# Fitting an antibody to a helical Rop-like protein

Our target is a small Rop-like protein from Bradyrhizobium, or possibly one domain of it. The site is a helical surface, rich in acidic side chains with hydrophobic ones between them. Our binder is an antibody Fv.

The target sequence: MSDEDLKHLMNAREALVHKRLTWAQAIASSDAPDNAIRSIVEVQRAIEVVDFAIEELEQAELDEELAEDEEDNS

The starting design: VH: QVQLQESGPGLVAPSQSLSITCTVSGFSLSKNNVNWVRQPPGKGLEWLGMILGNGGKGYNSALKSRLSISKDNSKSQVFLKMNSLHTDDTARYYCARLLSYQLDYWGQGTTVTVSS VL: DIVLTQSPASLSASVGETVTITCRASGNIGERLAWYQQKQGKSPQLLVYYADFLADGVPSRFSGSGSGTQYSLKINSLQPDDFGSYYCQHTRRPPWTFGGGTKLEIK

Antibody residues carry H: for the heavy chain or L: for the light, numbered sequentially along each chain, and target residues have no prefix. Nothing here is measured: the structures are predictions, and every verdict on binding is inferred from them.

At the outset, H:Y101 sits centrally against L6, E58, E61 and L62. The light chain covers D3, K7 and M10, while CDR-H2 reaches L62, D63 and L66. In each round, a script makes a few swaps in the best design so far, which we call the template.

## The center and the M10 patch

We begin with H:S100->M/H:Y101->F, and predicted binding is essentially unchanged. In CDR-H3, methionine keeps serine's backbone hydrogen bond to E58 and adds packing against M10 and I54. Phenylalanine retains the ring contacts but, lacking a hydroxyl, loses the hydrogen bond to E61. A gain may be canceling a loss. We keep the starting template.

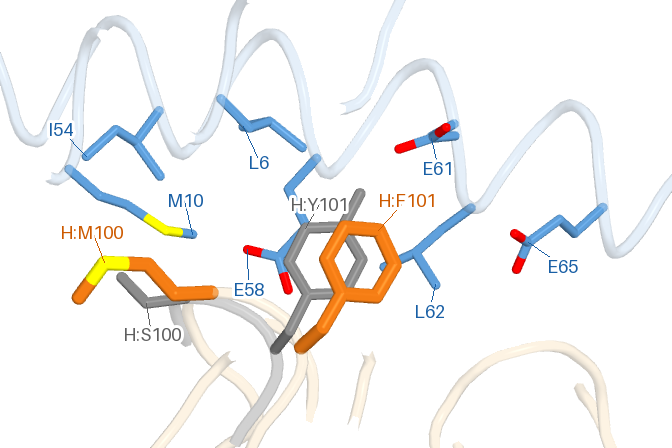
H:S100->M/H:Y101->F near M10, I54, E58 and E61, with old side chains gray, new ones orange and target residues blue. Dashes in these pictures mark polar contacts in a single prediction; the text follows the consensus of the predictions, so the two can differ.

Next, L:Y49->D/L:F53->Y also leaves the predicted stability of the complex about level. Aspartate at framework position L:49 gives up the contact with M10, while the new CDR-L2 tyrosine lies against M10 and R13 instead of K7, M10 and N11. The pose shifts, costing CDR-H3 its backbone bonds to E58, but L:R32 gains a salt bridge there. The template stays.

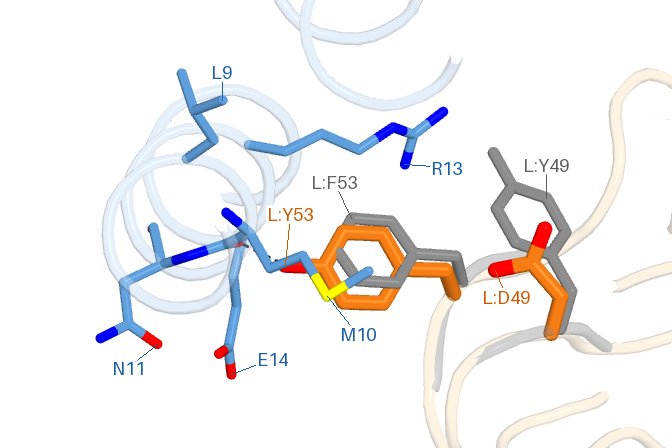
L:Y49->D/L:F53->Y near M10, N11 and R13, with the old binder laid onto the new pose.

## Around D3 and D63

L:G30->S/L:R92->K is predicted to boost binding. The CDR-L1 glycine has no steady partner, and the CDR-L3 arginine only grazes E65. Their replacements converge on D3, serine with a hydrogen bond and lysine with a salt bridge. Surrounding that carboxylate with a donor and a positive charge plausibly outweighs the lost bridge from L:E31 to K7, though we cannot divide the credit. Both swaps enter the template.

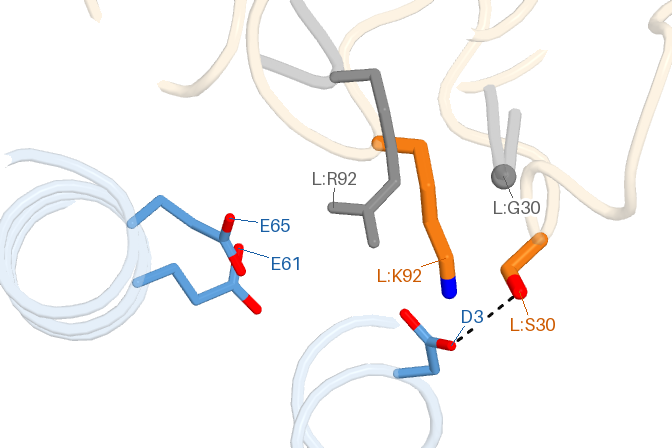
L:G30->S/L:R92->K with target residues D3, E61 and E65.

Over in CDR-H2, H:N54->K/H:G55->R gives a poorer predicted binder. Lysine turns the hydrogen bond to D63 into a salt bridge, while arginine, like the glycine before it, finds no lasting contact. L:P94 also slips off L66. An exposed salt bridge may be worth little, or the loop may need glycine's flexibility. We drop both swaps.

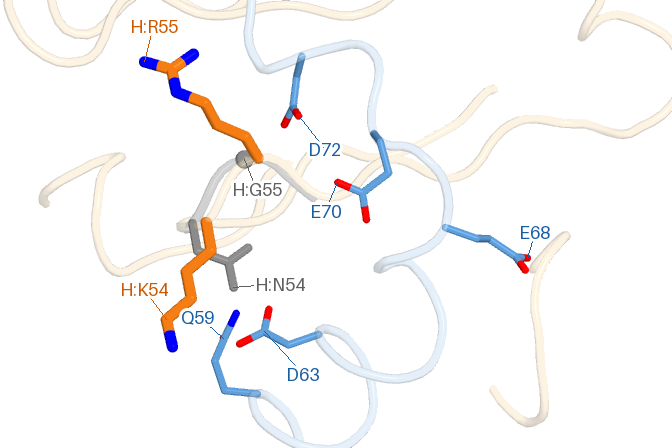
H:N54->K/H:G55->R near Q59, D63 and E70.

The following round, H:N54->R/H:Y101->W/L:Y49->F, is predicted to destabilize the complex. Arginine scarcely reaches D63, so asparagine's hydrogen bond goes unreplaced. Tryptophan still packs against L6 and E58 but loses I54 and the hydrogen bonds to E61 and the E58 backbone. Phenylalanine covers M10 as tyrosine does. The lost polar contacts are the likelier cause, and the template stands.

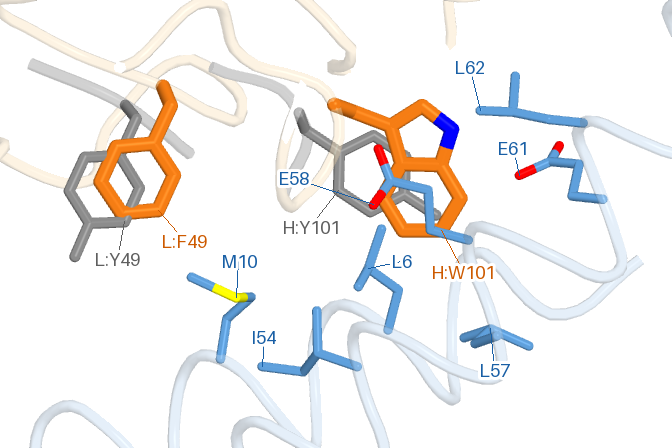
H:Y101->W and L:Y49->F with L6, M10, I54, E58 and E61.

With H:G56->R/L:F53->W, the model predicts diminished binding. Where glycine only brushes the target, arginine bridges to D63 and E70 and packs along L66 and A67. Tryptophan keeps M10 and trades E14 for N11. But the pose moves: H:Y101 loses I54 and its bond to the E58 backbone, and L:S30 loses its bond to D3. Gains at the rim seem to come at the expense of existing contacts, and neither swap is kept.

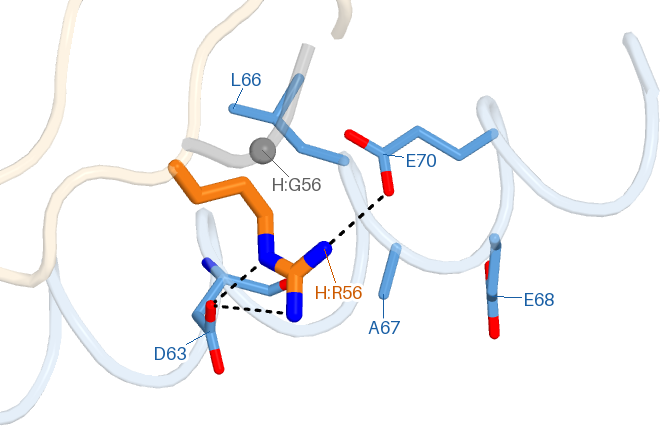
H:G56->R with D63, L66, A67 and E70.

## The surface between L6 and E61

H:M50->F/H:L98->Y/H:Y101->R is a far poorer predicted binder. Arginine looks like a natural partner for E58 and E61, and it does bridge to both, but it abandons tyrosine's packing on L6 and I54. H:F50 keeps L62 and loses L66, and H:Y98 exchanges packing on E58 for a hydrogen bond. H:S100 releases E58, and L:S30 releases D3. Charge pairing apparently cannot repay all this, so the template is unchanged.

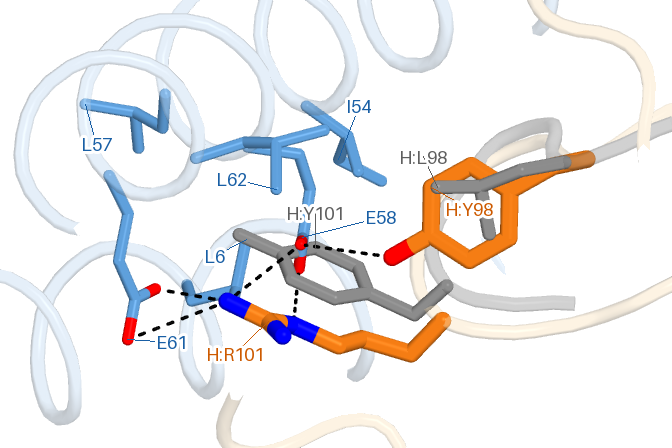
H:L98->Y and H:Y101->R among L6, I54, E58 and E61.

Now take H:Y101->F/L:R32->K/L:K92->R, which is predicted to diminish binding. Phenylalanine again cannot hydrogen-bond to E61. In CDR-L1, lysine preserves arginine's bridges to D3 and E61 but not its packing on L6. The restored L:R92 leaves D3, and the bond from L:S30 goes too. These chemically conservative swaps each remove a contact, and we discard them.

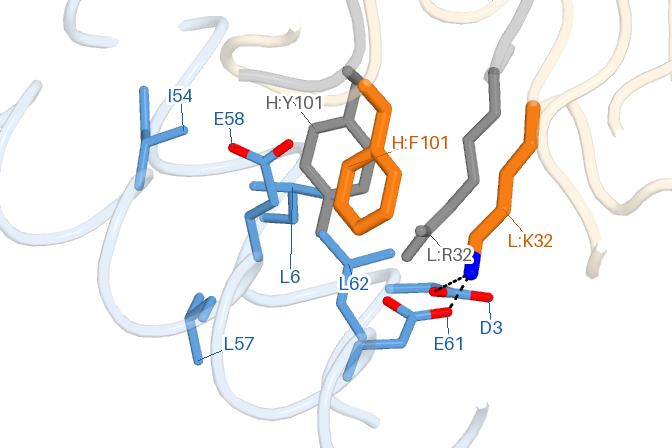
H:Y101->F and L:R32->K with D3, L6, E58 and E61.

## The third loops and their neighbors

H:S100->M/H:Q102->K/L:P94->L is predicted to stabilize the complex. Methionine, this time beside tyrosine, keeps the backbone bond to E58 and reaches R13, D51 and I54. In CDR-L3, leucine extends proline's packing on E65 and L66 to L62 and adds a backbone hydrogen bond to E65. Neither residue at H:102 makes steady contact. The added packing is a plausible explanation, though no swap is isolated. All three are carried forward.

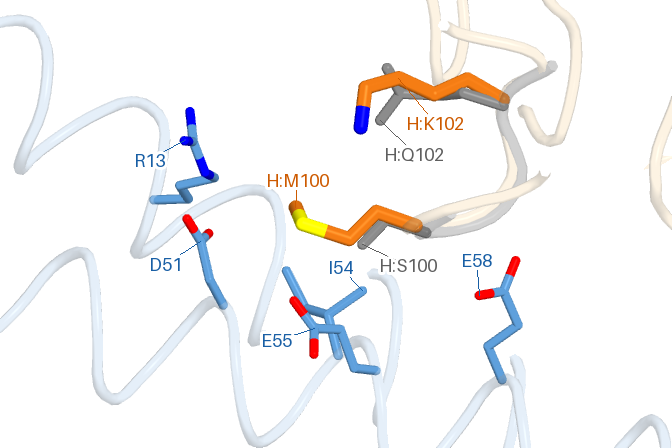
H:S100->M and H:Q102->K near R13, D51, I54 and E58.

Then L:F53->I/L:W96->Y yields a better predicted binder. Isoleucine only skims M10, where phenylalanine packs against M10 and E14, and framework residue L:Y49 gains a contact with M10. Tyrosine in CDR-L3 is as marginal against L62 as tryptophan is. The contacts do not really explain this result. The pair joins the template.

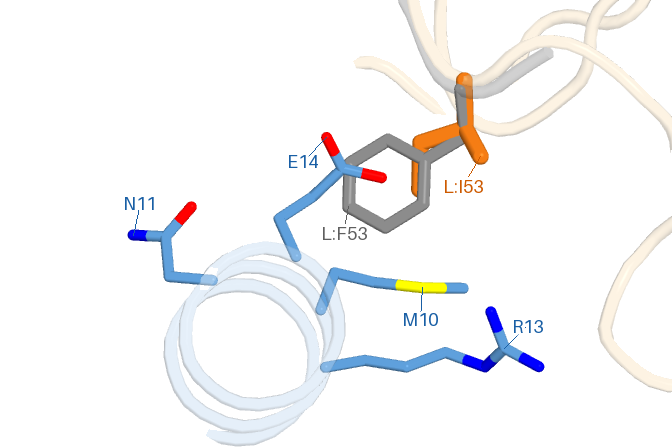
L:F53->I beside M10, N11, R13 and E14.

For H:Y101->K/L:R32->L/L:K92->H, the prediction is sharply diminished binding. Lysine keeps L6 and the backbone bond to E58 and finds E65, but forfeits I54 and the hydrogen bond to E61. Leucine cannot make arginine's bridges to D3 and E61, and histidine offers D3 a hydrogen bond in place of a salt bridge. Stripping partners from both acids while removing the central ring probably accounts for the drop. We keep the template.

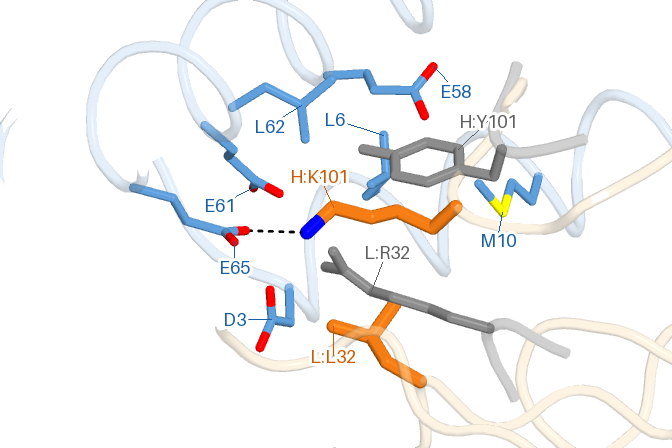
H:Y101->K and L:R32->L with D3, L6, E58, E61 and E65.

## The L62 to L66 stretch

H:L52->V/L:L94->P makes no appreciable difference to predicted binding. The shorter valine in CDR-H2 holds L62 but loses L66. Proline keeps E65 and L66 while giving up L62 and the backbone bond. This patch seems to tolerate some trimming, which suggests that L:L94 is not essential. The template remains as it is.

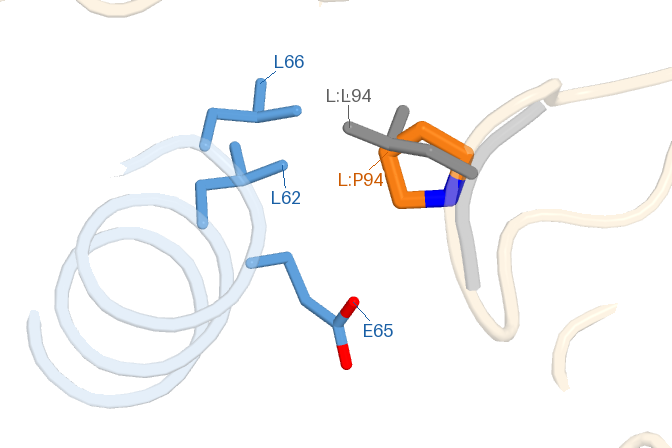
L:L94->P against L62, E65 and L66.

Its close relative, H:L52->V/L:L94->R, is predicted to destabilize the complex. Valine here touches both L62 and L66. Arginine loses L62 but forms salt bridges to E65 and D69, while H:L98 comes off E58. Because this design differs from the previous one only at L:94, we can say that arginine fares worse there than proline. Perhaps exposed bridges do not cover the cost of confining a long, charged side chain. We set it aside.

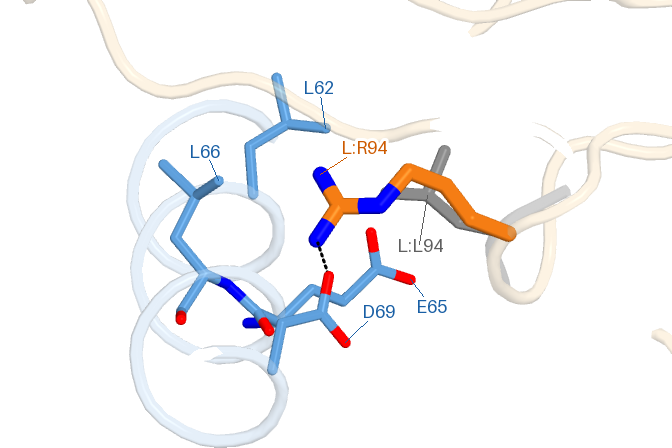
L:L94->R with L62, E65, L66 and D69.

## From D51 to D69

H:M100->Y/L:S30->T/L:R93->L produces a much poorer predicted binder. Tyrosine keeps methionine's packing on I54 and E55 and hydrogen-bonds to D51 and E55. Threonine engages D3 as serine does, and L:93 stays at the fringe of E65. Locally this looks fine, but H:N33 loses Q59, H:M50 loses L62 and H:L98 loses E58. The rigid ring may be unseating the heavy chain, although the other swaps could contribute. None is adopted.

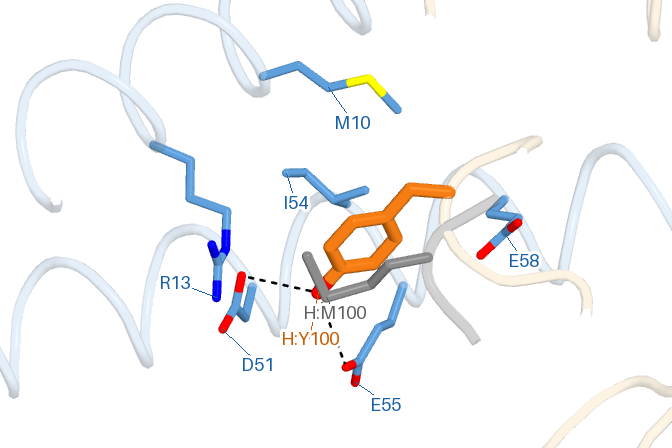
H:M100->Y with M10, D51, I54, E55 and E58.

Binding is predicted to diminish with H:N33->Y/L:L94->Y. In CDR-H1, tyrosine preserves the hydrogen bond to Q59 and adds packing on E58, Q59 and L62. The light-chain tyrosine gains D69 but loses L62 and the backbone bond to E65. Once more, H:L98 leaves E58. The larger rings may crowd the existing fit, and the template holds.

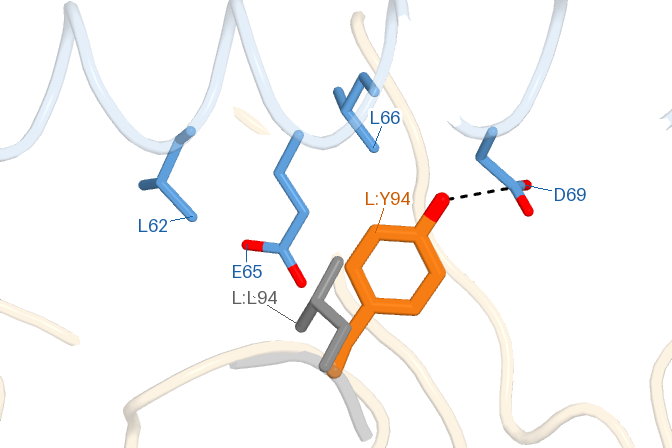
L:L94->Y near L62, E65, L66 and D69.

Reverting with H:M100->S/L:L94->P/L:Y96->W gives a poorer predicted binder. Serine retains the backbone bond to E58 but none of the packing on D51, I54 and E55. Proline loses the bond to E65, while tryptophan packs against L62. Since proline is tolerated alongside H:V52, suspicion falls on H:100 or L:96, and the contacts point toward the missing methionine. We leave the template alone.

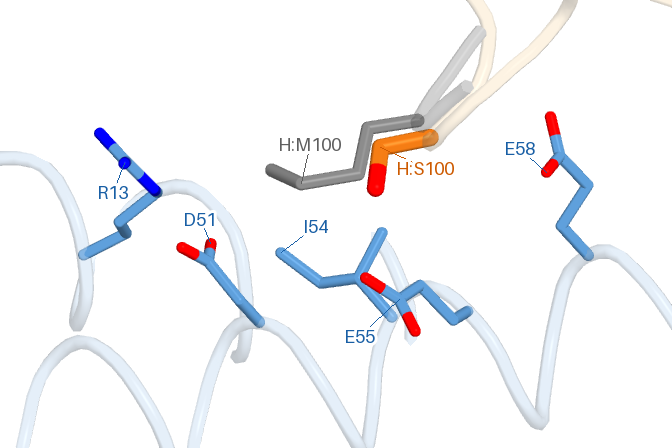
H:M100->S with D51, I54, E55 and E58.

## What this target wants

The best design overall is the template formed by the L:F53->I/L:W96->Y round, which also carries H:S100->M/H:Q102->K/L:G30->S/L:R92->K/L:P94->L. It is a far better predicted binder than the start, with a confidently modelled interface.

Its sequence: VH: QVQLQESGPGLVAPSQSLSITCTVSGFSLSKNNVNWVRQPPGKGLEWLGMILGNGGKGYNSALKSRLSISKDNSKSQVFLKMNSLHTDDTARYYCARLLMYKLDYWGQGTTVTVSS VL: DIVLTQSPASLSASVGETVTITCRASGNISERLAWYQQKQGKSPQLLVYYADILADGVPSRFSGSGSGTQYSLKINSLQPDDFGSYYCQHTKRLPYTFGGGTKLEIK

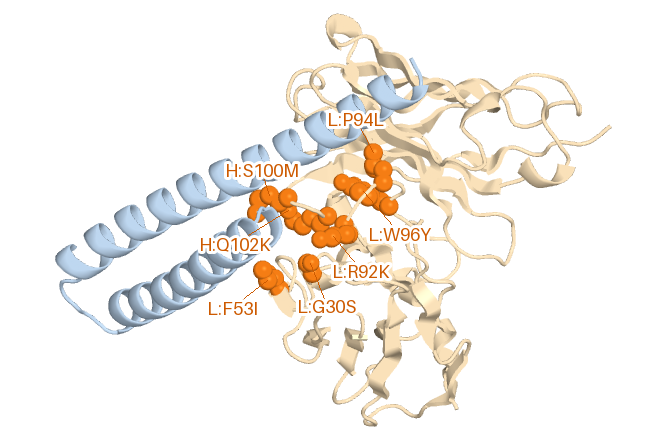
The whole final complex, with the target pale blue, the binder pale orange and side chains that differ from the start as orange spheres.

At the center, the predictions favor tyrosine at H:101, whose ring covers L6, I54 and E58 while its hydroxyl can bond to E61. Beside it they favor flexible methionine at H:100, with the loop's backbone bonded to E58 and H:L98 packed alongside. Around D3 they favor a small donor at L:30 and positive charges at L:32 and L:92, with L:R32 also reaching E61.

For L62 and L66, they favor moderate nonpolar side chains at H:50, H:52 and L:94. Asparagines at H:33 and H:54 supply hydrogen bonds to Q59 and D63, and L:Y49 and L:Y50 cover M10.

They disfavor designs that trade the central ring for a charge, add long cations to CDR-H2 or L:94, or place bulky rings at H:33, H:100 or L:94, though most of that evidence comes from combined swaps. Acidic as this target is, a new salt bridge is no guarantee of better predicted binding, especially when packing elsewhere gives way.